User: Which surface of the KTSC domain-containing protein from Thermodesulfobacteriota does this antibody Fv cover?

The target sequence is: MRKYANFHGNSGVSEFLPAEDSITVQFKDDDKLYVYSYAITGKQHVDLMKSFAAAGRGLSTYIAKNKSMLKFSIEF

The starting binder is: VH: EVQLVQSGAEVKKPGESLKISCKGSGYTDTYYADGWVRQMPGKGLEWMGIILAEIGYLRYSPSFQGQVTISADKSISTAYLQWSSLKASDTAMYYCARDIRRQGEPPKEIWGQGTMVTVSS VL: DIQMTQSPSTLSASVGDRVTITCRASQSISNSLAWYQQRPGKAPKLLIYKASSLYSGVPSRFSGSGSGTEFTLTISSLQPDDFATYYCQHNGFSSYPHTFGQGTKVEIK

A model of the two together, with the target as the first chain:
Amino acid sequence: MRKYANFHGNSGVSEFLPAEDSITVQFKDDDKLYVYSYAITGKQHVDLMKSFAAAGRGLSTYIAKNKSMLKFSIEF
Amino acid sequence: EVQLVQSGAEVKKPGESLKISCKGSGYTDTYYADGWVRQMPGKGLEWMGIILAEIGYLRYSPSFQGQVTISADKSISTAYLQWSSLKASDTAMYYCARDIRRQGEPPKEIWGQGTMVTVSS
Amino acid sequence: DIQMTQSPSTLSASVGDRVTITCRASQSISNSLAWYQQRPGKAPKLLIYKASSLYSGVPSRFSGSGSGTEFTLTISSLQPDDFATYYCQHNGFSSYPHTFGQGTKVEIK
Repeated sequence: MRKYANFHGNSGVSEFLPAEDSITVQFKDDDKLYVYSYAITGKQHVDLMKSFAAAGRGLSTYIAKNKSMLKFSIEF
Repeated sequence: EVQLVQSGAEVKKPGESLKISCKGSGYTDTYYADGWVRQMPGKGLEWMGIILAEIGYLRYSPSFQGQVTISADKSISTAYLQWSSLKASDTAMYYCARDIRRQGEPPKEIWGQGTMVTVSS
Repeated sequence: DIQMTQSPSTLSASVGDRVTITCRASQSISNSLAWYQQRPGKAPKLLIYKASSLYSGVPSRFSGSGSGTEFTLTISSLQPDDFATYYCQHNGFSSYPHTFGQGTKVEIK
């Protein structure tokens, strides 16, 4: 996992992990990992999320504006 | 339907290596987590670690870090637990569990049948 | 590491009894707690996730409650199949390892 730079200081995202077909996100107030993938979430969403994550801004806002996006969570 | 089938029981001597497997069938998902659990004879459950093969995520319990290797081959839906040098204290039942959770769907957690490992001189 | 302490370690009960098992975490885990049942010689079976959510196919006599550091599993009317060992587990991502409690054995009285 990479730390999210959070240049605005108000993001709910703490860490992320980009992969070829996915991005995994950890939120500050949630102790779960969330996987957004091409197959589940859609390529356009995932690619935009990767771009926001790398920039360190806009990721949390994008997620909040697109709450209908499907994702996978890990709880074992 | 996804099922987890673990490799068969093992009888080994101290100092020998071992790699046991946990294979899923039903190839319906690429995003899942495989956990390993030890249960020593007559004892409780011990969480050993977790691997998310699709994203390359791996975490160990501190008690098992450096004692075992957790790995996976996502192309055949298989997770592995491996020792380079077994000890008598490694004698236990080893379970794998696969956690599959998607937003908008009920959670799904599948357990293997267990692999008994016996290490004695 | 987060310690999970169950009480009691063993309890004796009769069919039809209301059974309560407590799990305490050494620090807050919010609602990141699961309950498992294990019958002798069998793999564990998930009963409750997120402290209070009933897993699919689990009878409604099982319920979970609590948040933070104290959690309870309740069996409202014990059935013959419920004589088993029960484990709590915390499973917050940032709180590895996902430690199990020591177990509670429910025995026939």

Expert: The site spans several strands, adjoining loops and a little helix. All structures and binding effects here are predicted by computation, not measured in a laboratory. Numbering is sequential along each chain; binder residues carry VH or VL, and unprefixed residues are the target's. Each variant is compared with the parent sequence, the best design so far.

User: What does VH Arg101Met do?

Expert: It is predicted to be tolerated, with little change, so the parent sequence stays. This removes a positive charge from CDR-H3, but neither design has a reliable placement on the target, so there are no contacts to compare.

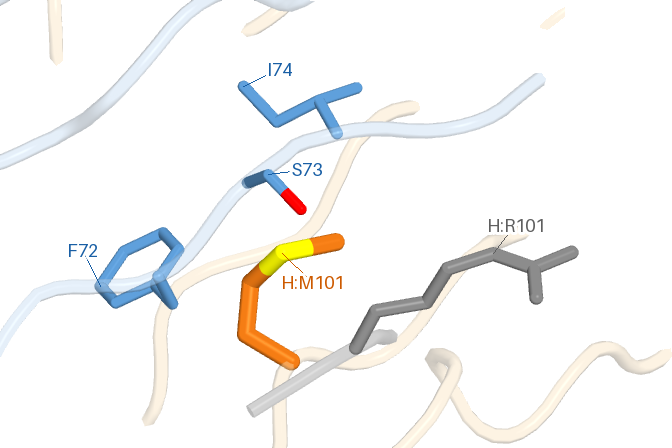
VH Arg101Met near Phe72, Ser73 and Ile74, with the parent overlaid on the variant's pose, the old side chain gray, the new orange and the target blue. Dashes in these pictures mark polar contacts in a single prediction; the text goes by what most predictions agree on, which may be fewer bonds.

User: And VH Gly35Ala with VH Tyr57Val?

Expert: The pair is predicted to be damaging. It adds a methyl group in CDR-H1 and removes a ring from CDR-H2. Docking remains uncertain, leaving the loss unexplained.

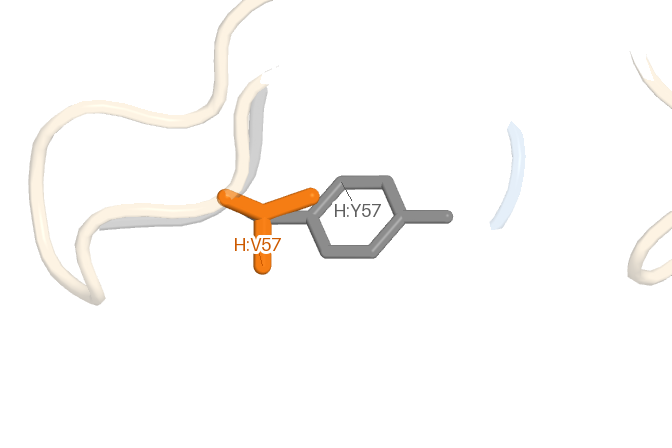
VH Tyr57Val, overlaid on the variant's pose, with no target residue close enough to draw.

User: What about VH Tyr32Thr?

Expert: This substitution is predicted to be damaging. CDR-H1 trades an aromatic ring for a small branched side chain, with no dependable pose to show why that matters.

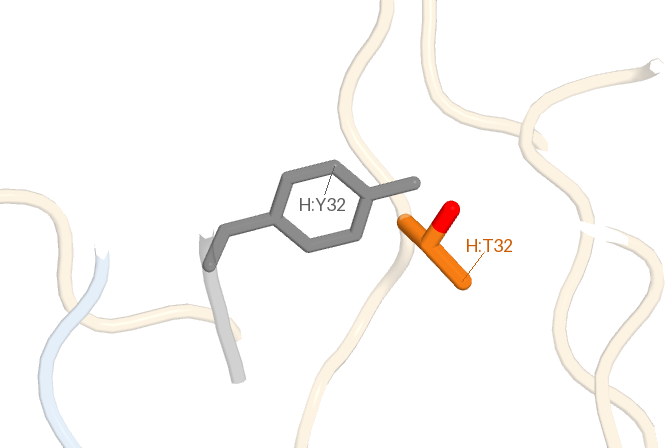
VH Tyr32Thr, overlaid on the variant's pose, with no target residue within drawing range.

User: How do VH Tyr31Phe and VH Gln103Arg fare?

Expert: Together they are predicted to be damaging. CDR-H1 loses a hydroxyl and CDR-H3 gains a charge, but the binding mode is still unresolved.

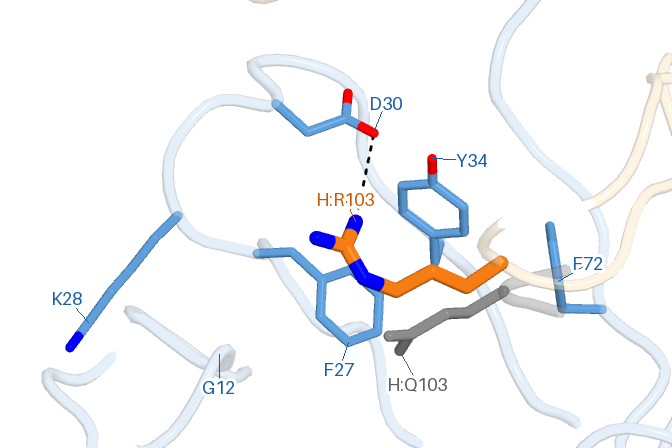
VH Gln103Arg, overlaid on the variant's pose, near Phe27, Lys28, Asp30, Tyr34 and Phe72.

User: What of VH Asp29Leu, VH Asp99Leu, VH Gln103Pro and VL Asn91Ala?

Expert: The prediction for this set is damaging. Nonpolar residues replace polar ones in CDR-H1, CDR-H3 and CDR-L3 without producing a credible pose, and none can be blamed individually.

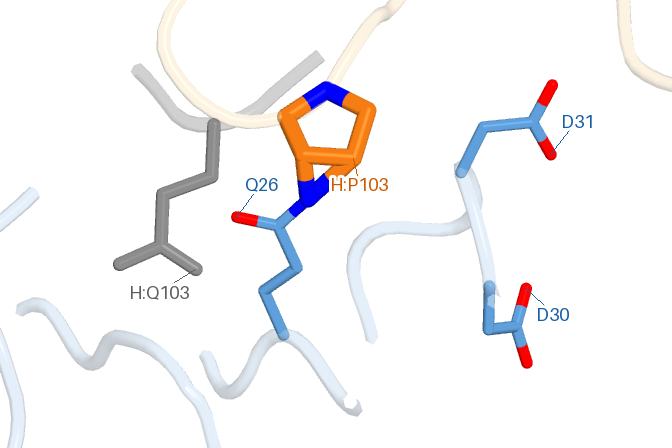
VH Gln103Pro, overlaid on the variant's pose, near Gln26, Asp30 and Asp31.

User: And VH Tyr31Ser, VH Leu52Ile, VH Glu54Asn and VH Asp99Gly?

Expert: This combination is predicted to be advantageous and becomes the parent sequence. A defined pose emerges: VH Ser31 rests against Ile74 and VH Ile52 against Phe76, while VH Asn54 grazes Ala19 and VH Gly99 grazes Phe76. Shedding negative charges may ease the approach to this largely hydrophobic patch, although no substitution is isolated.

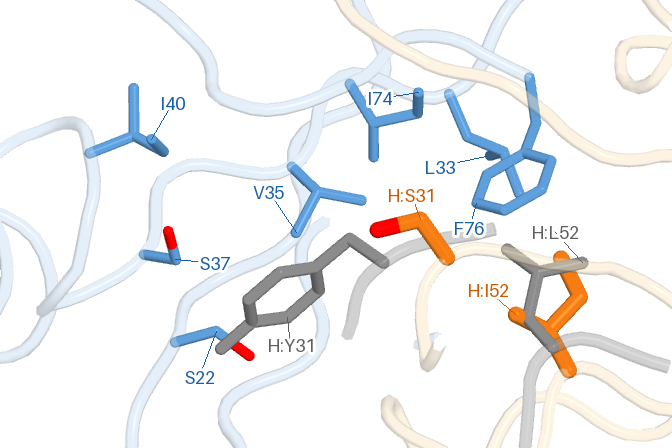
VH Tyr31Ser and VH Leu52Ile near Leu33, Val35, Ile74 and Phe76.

User: What happens with VH Gln103Phe?

Expert: It is predicted to be severely damaging. The CDR-H3 glutamine lightly contacts Phe72 and Ser73; with phenylalanine, the binder has no reliable placement. A rigid ring may fit poorly here, though such faint contacts hardly explain so large a loss.

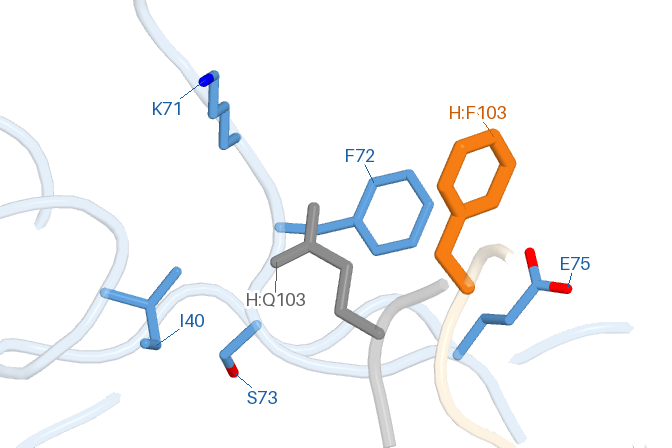
VH Gln103Phe, overlaid on the parent's pose, near Ile40, Lys71, Phe72, Ser73 and Glu75.

User: And VH Ala33Lys?

Expert: The substitution is predicted to be highly damaging. Alanine in CDR-H1 sits against Phe76, and lysine leaves the pose undefined. A long, charged side chain probably cannot fit in that space.

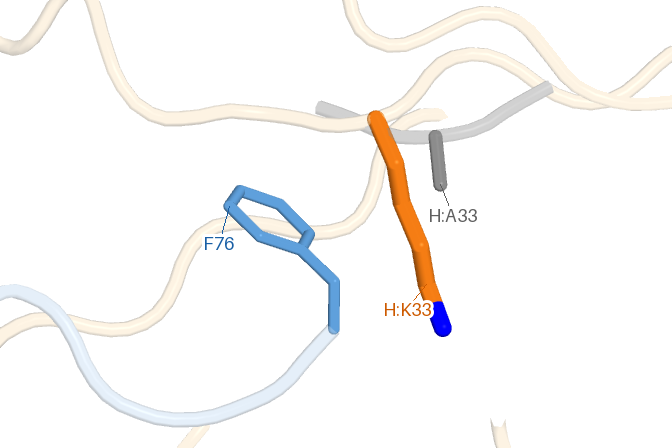
VH Ala33Lys beside Phe76.

User: How about VH Ser31Met?

Expert: Methionine is predicted to be advantageous and is carried forward. Serine reaches only Ile74, whereas methionine also meets Phe72. Its longer, nonpolar side chain plausibly covers more hydrophobic surface.

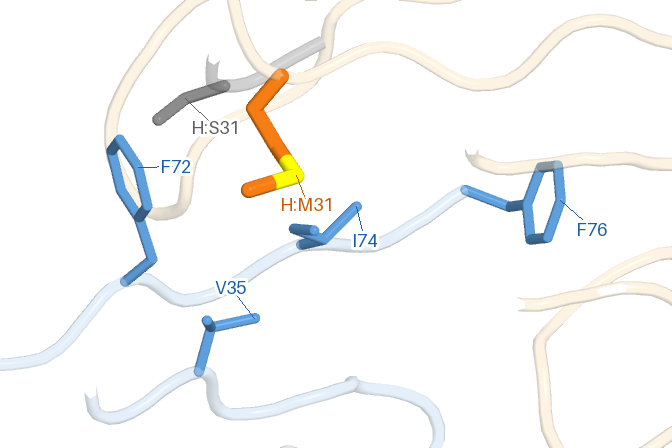
VH Ser31Met near Val35, Phe72, Ile74 and Phe76.

User: What does VH Ala33Ser do?

Expert: It is predicted to be advantageous, so serine joins the parent sequence. The side chain stays small and gains a hydroxyl. In this background neither residue touches the target consistently, so contacts do not explain the gain.

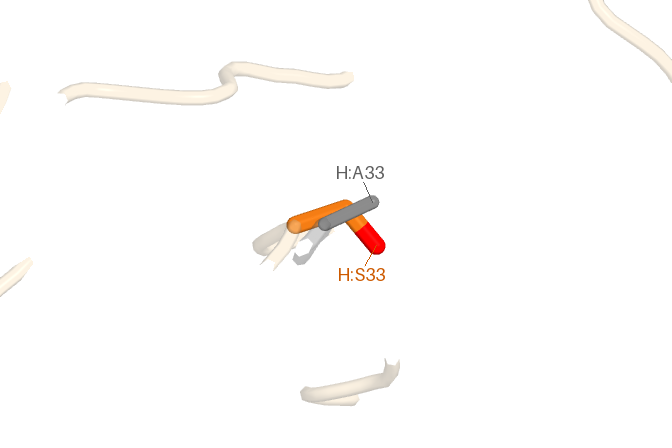
VH Ala33Ser, with no target residue near enough to draw.

User: And VH Met31Tyr with VL Phe93Tyr?

Expert: The pair is predicted to be advantageous, and both are kept. VH Tyr31, the starting residue restored, retains methionine's contact with Ile74 and exchanges Phe72 for Val35 and Phe76.

In CDR-L3, VL Tyr93 keeps phenylalanine's backbone hydrogen bond to Gln26 and its packing with Leu33 and Phe76. Its backbone bond to Asp31 now engages that residue's backbone, while contacts with Lys32, Ile74 and Glu75 disappear. Rings flanking Phe76 may suit this surface, but either substitution could supply the gain.

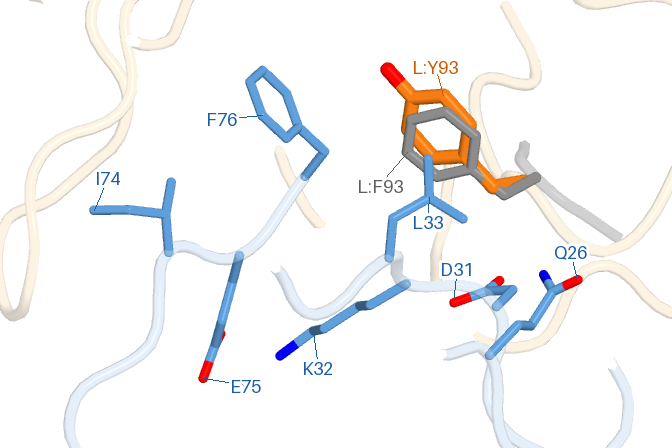
VL Phe93Tyr near Gln26, Asp31, Lys32, Leu33, Ile74, Glu75 and Phe76.

User: What about VL Ser30Asp and VL Ser32Arg?

Expert: These CDR-L1 substitutions are predicted to be damaging together. VL Asp30 loses serine's glancing contact with Asp31, perhaps through charge repulsion. VL Arg32 lies against Asp31 but loses serine's hydrogen bond, so opposite charges do not guarantee a good pairing.

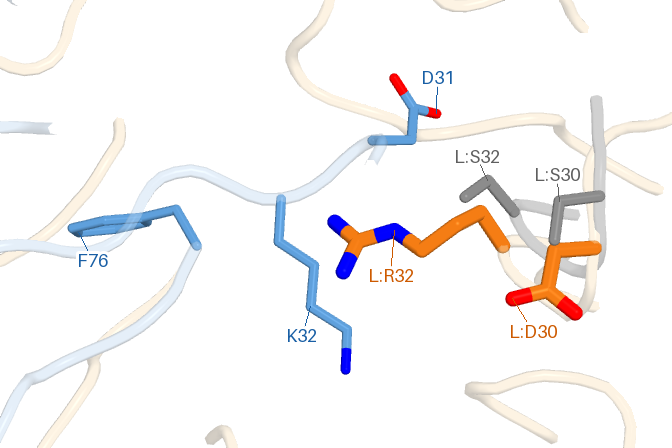
VL Ser32Arg and VL Ser30Asp near Asp31, Lys32 and Phe76.

User: How do VH Tyr31Arg, VH Ile52Leu, VH Arg101Tyr and VL Tyr93Glu fare?

Expert: The set is predicted to be severely damaging. All the replaced residues contact Phe76 in the parent sequence, with VH Arg101 also lying along Ile74 and Glu75. The variant has no trustworthy pose. Replacing the tyrosines with charged residues at a hydrophobic patch is a plausible cause, though not an isolated one.

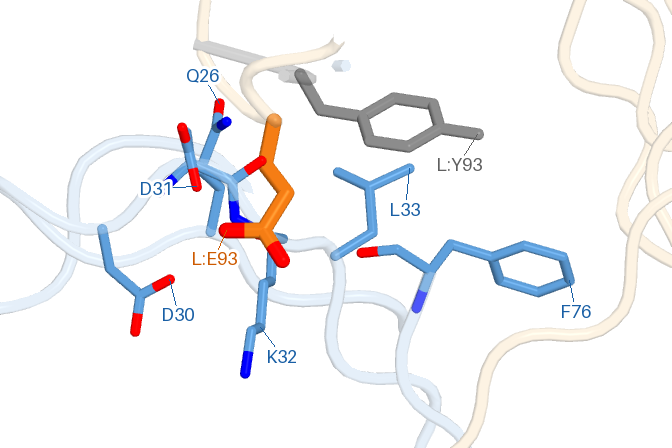
VL Tyr93Glu, overlaid on the parent's pose, near Gln26, Asp30, Asp31, Lys32, Leu33 and Phe76.

User: And VH Tyr31Ser, VH Ser33Arg, VL Ser32Ala and VL Ser94Val?

Expert: A strongly damaging effect is predicted, and docking becomes uncertain. The set removes the ring over Val35, Ile74 and Phe76, and enlarges VH Ser33, which now touches Phe76 in the parent sequence. It also removes VL Ser32's hydrogen bond to Asp31 and alters VL Ser94 beside that aspartate. An earlier parent docks with VH Ser31, so crowding by arginine, echoing lysine at that position, is a likelier suspect.

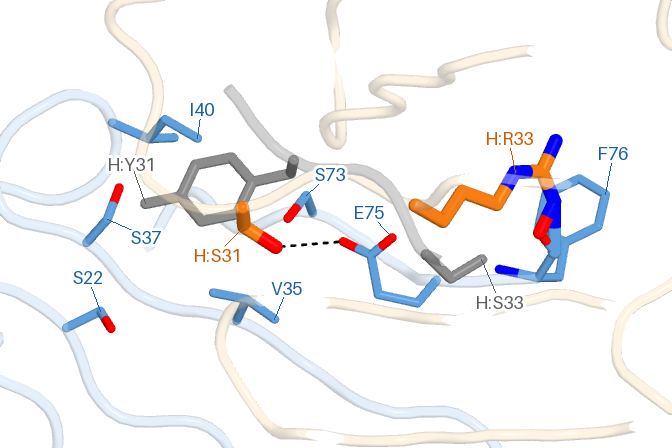
VH Tyr31Ser and VH Ser33Arg near Val35, Ser37, Ile40, Glu75 and Phe76.

User: What does VL Ser30Ile do?

Expert: It is predicted to be tolerated, with no clear gain, and is not kept. Isoleucine makes fuller contact with Asp31 than serine does, but a hydrocarbon probably has little to offer a carboxylate.

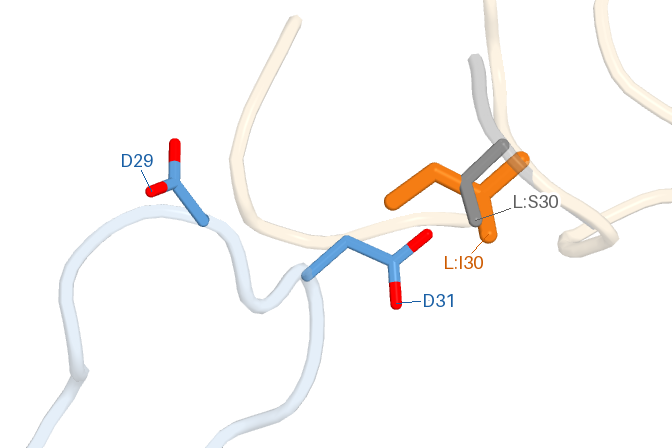
VL Ser30Ile near Asp29 and Asp31.

User: What about VH Arg101Trp with VL Ile29Pro?

Expert: This variant is predicted to be damaging. Tryptophan keeps arginine's contacts with Ile74 and Phe76 but loses Glu75, while VL Pro29 skims Asp31 just as isoleucine does. VH Tyr31 trades Ile74 and Phe76 for Phe72, and VH Ser33 leaves Phe76. New contacts from VH Ile52 to Ile74 and VH Pro107 to Phe76 apparently do not compensate.

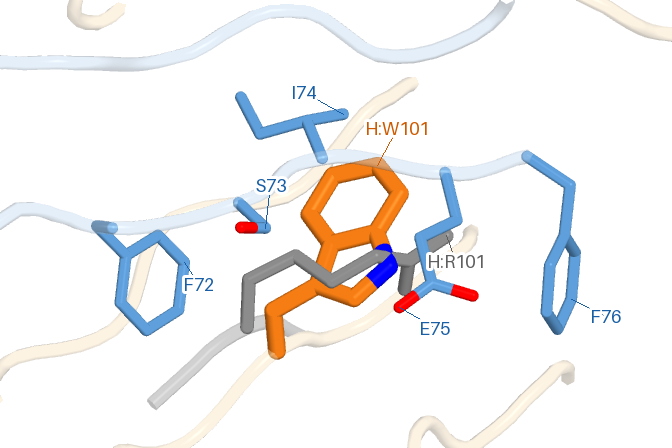
VH Arg101Trp near Phe72, Ser73, Ile74, Glu75 and Phe76.

User: And VH Tyr32Phe, VH Gly99Thr, VH Arg101Ile and VL Ser32Asn?

Expert: In combination they are predicted to be damaging. VH Phe32 and VH Thr99 lose their predecessors' slight contacts with Phe76, and VH Ile101 retains only Ile74. VL Asn32 preserves the hydrogen bond to Asp31 and adds packing there, suggesting that the loss lies mainly with VH.

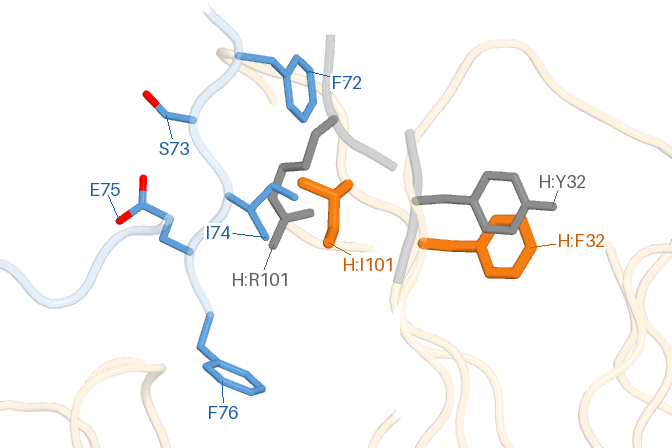
VH Arg101Ile and VH Tyr32Phe near Phe72, Ser73, Ile74, Glu75 and Phe76.

User: How does VH Arg101Asn fare?

Expert: It is predicted to be severely damaging. Asparagine touches Phe72 and Ile74 and hydrogen bonds to the Glu75 backbone, but misses Phe76. The pose shifts, and VH Tyr31, VH Ser33 and VH Ile52 all lose Phe76. That seems to outweigh new contacts from VH Tyr31 to Phe72 and VH Ile52 to Ile74, plus a hydrogen bond from VL Ser94 to Asp31. Arginine's reach may help hold the pose; the tolerated methionine is also long, though that comparison lacks a defined interface.

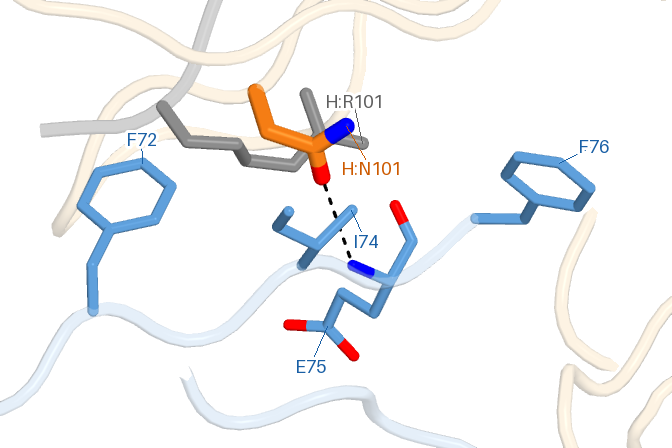
VH Arg101Asn near Phe72, Ile74, Glu75 and Phe76.

User: Which design is best overall?

Expert: It is the one carrying VH Ala33Ser, VH Leu52Ile, VH Glu54Asn, VH Asp99Gly and VL Phe93Tyr. It is predicted to bind far better than the start, with a confidently modelled interface.

Its sequence is: VH: EVQLVQSGAEVKKPGESLKISCKGSGYTDTYYSDGWVRQMPGKGLEWMGIIIANIGYLRYSPSFQGQVTISADKSISTAYLQWSSLKASDTAMYYCARGIRRQGEPPKEIWGQGTMVTVSS VL: DIQMTQSPSTLSASVGDRVTITCRASQSISNSLAWYQQRPGKAPKLLIYKASSLYSGVPSRFSGSGSGTEFTLTISSLQPDDFATYYCQHNGYSSYPHTFGQGTKVEIK

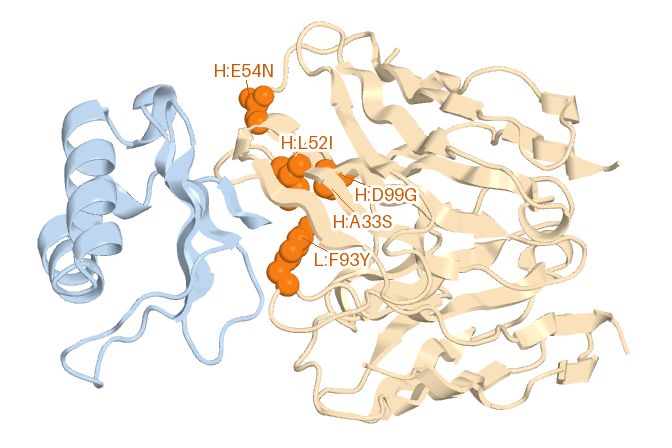
The whole final complex, with the target pale blue, the binder pale orange and side chains that differ from the start as orange spheres.

User: What does this target want from a binder?

Expert: The predictions favor enclosing Phe76 and its hydrophobic neighbors. That means tyrosine at VH 31 and VL 93, isoleucine at VH 52, a small residue at VH 33, and a long arginine at VH 101 spanning Ile74 to Phe76. Glycine at VH 99 and asparagine at VH 54 accompany this pose, though their individual contributions are unknown.

Around that center, VH Ile55 meets Thr24 and Val35, VH Tyr57 covers Met1, Leu17 and Leu33, and VH Gln103 rests on Ile40 and Phe72. The polar edge appears to suit backbone hydrogen bonds from VL 93 to Gln26 and Asp31, and a small hydrogen-bond donor at VL 32 facing Asp31. VL Lys50 sits near the like-charged Lys32, a possible weakness that remains untested.

The predictions disfavor long, charged residues at VH 33, phenylalanine at VH 103, asparagine at VH 101, and combinations that replace the central tyrosines with charges. Extra contacts elsewhere do not appear to make up for loosening the modelled hold on Phe76.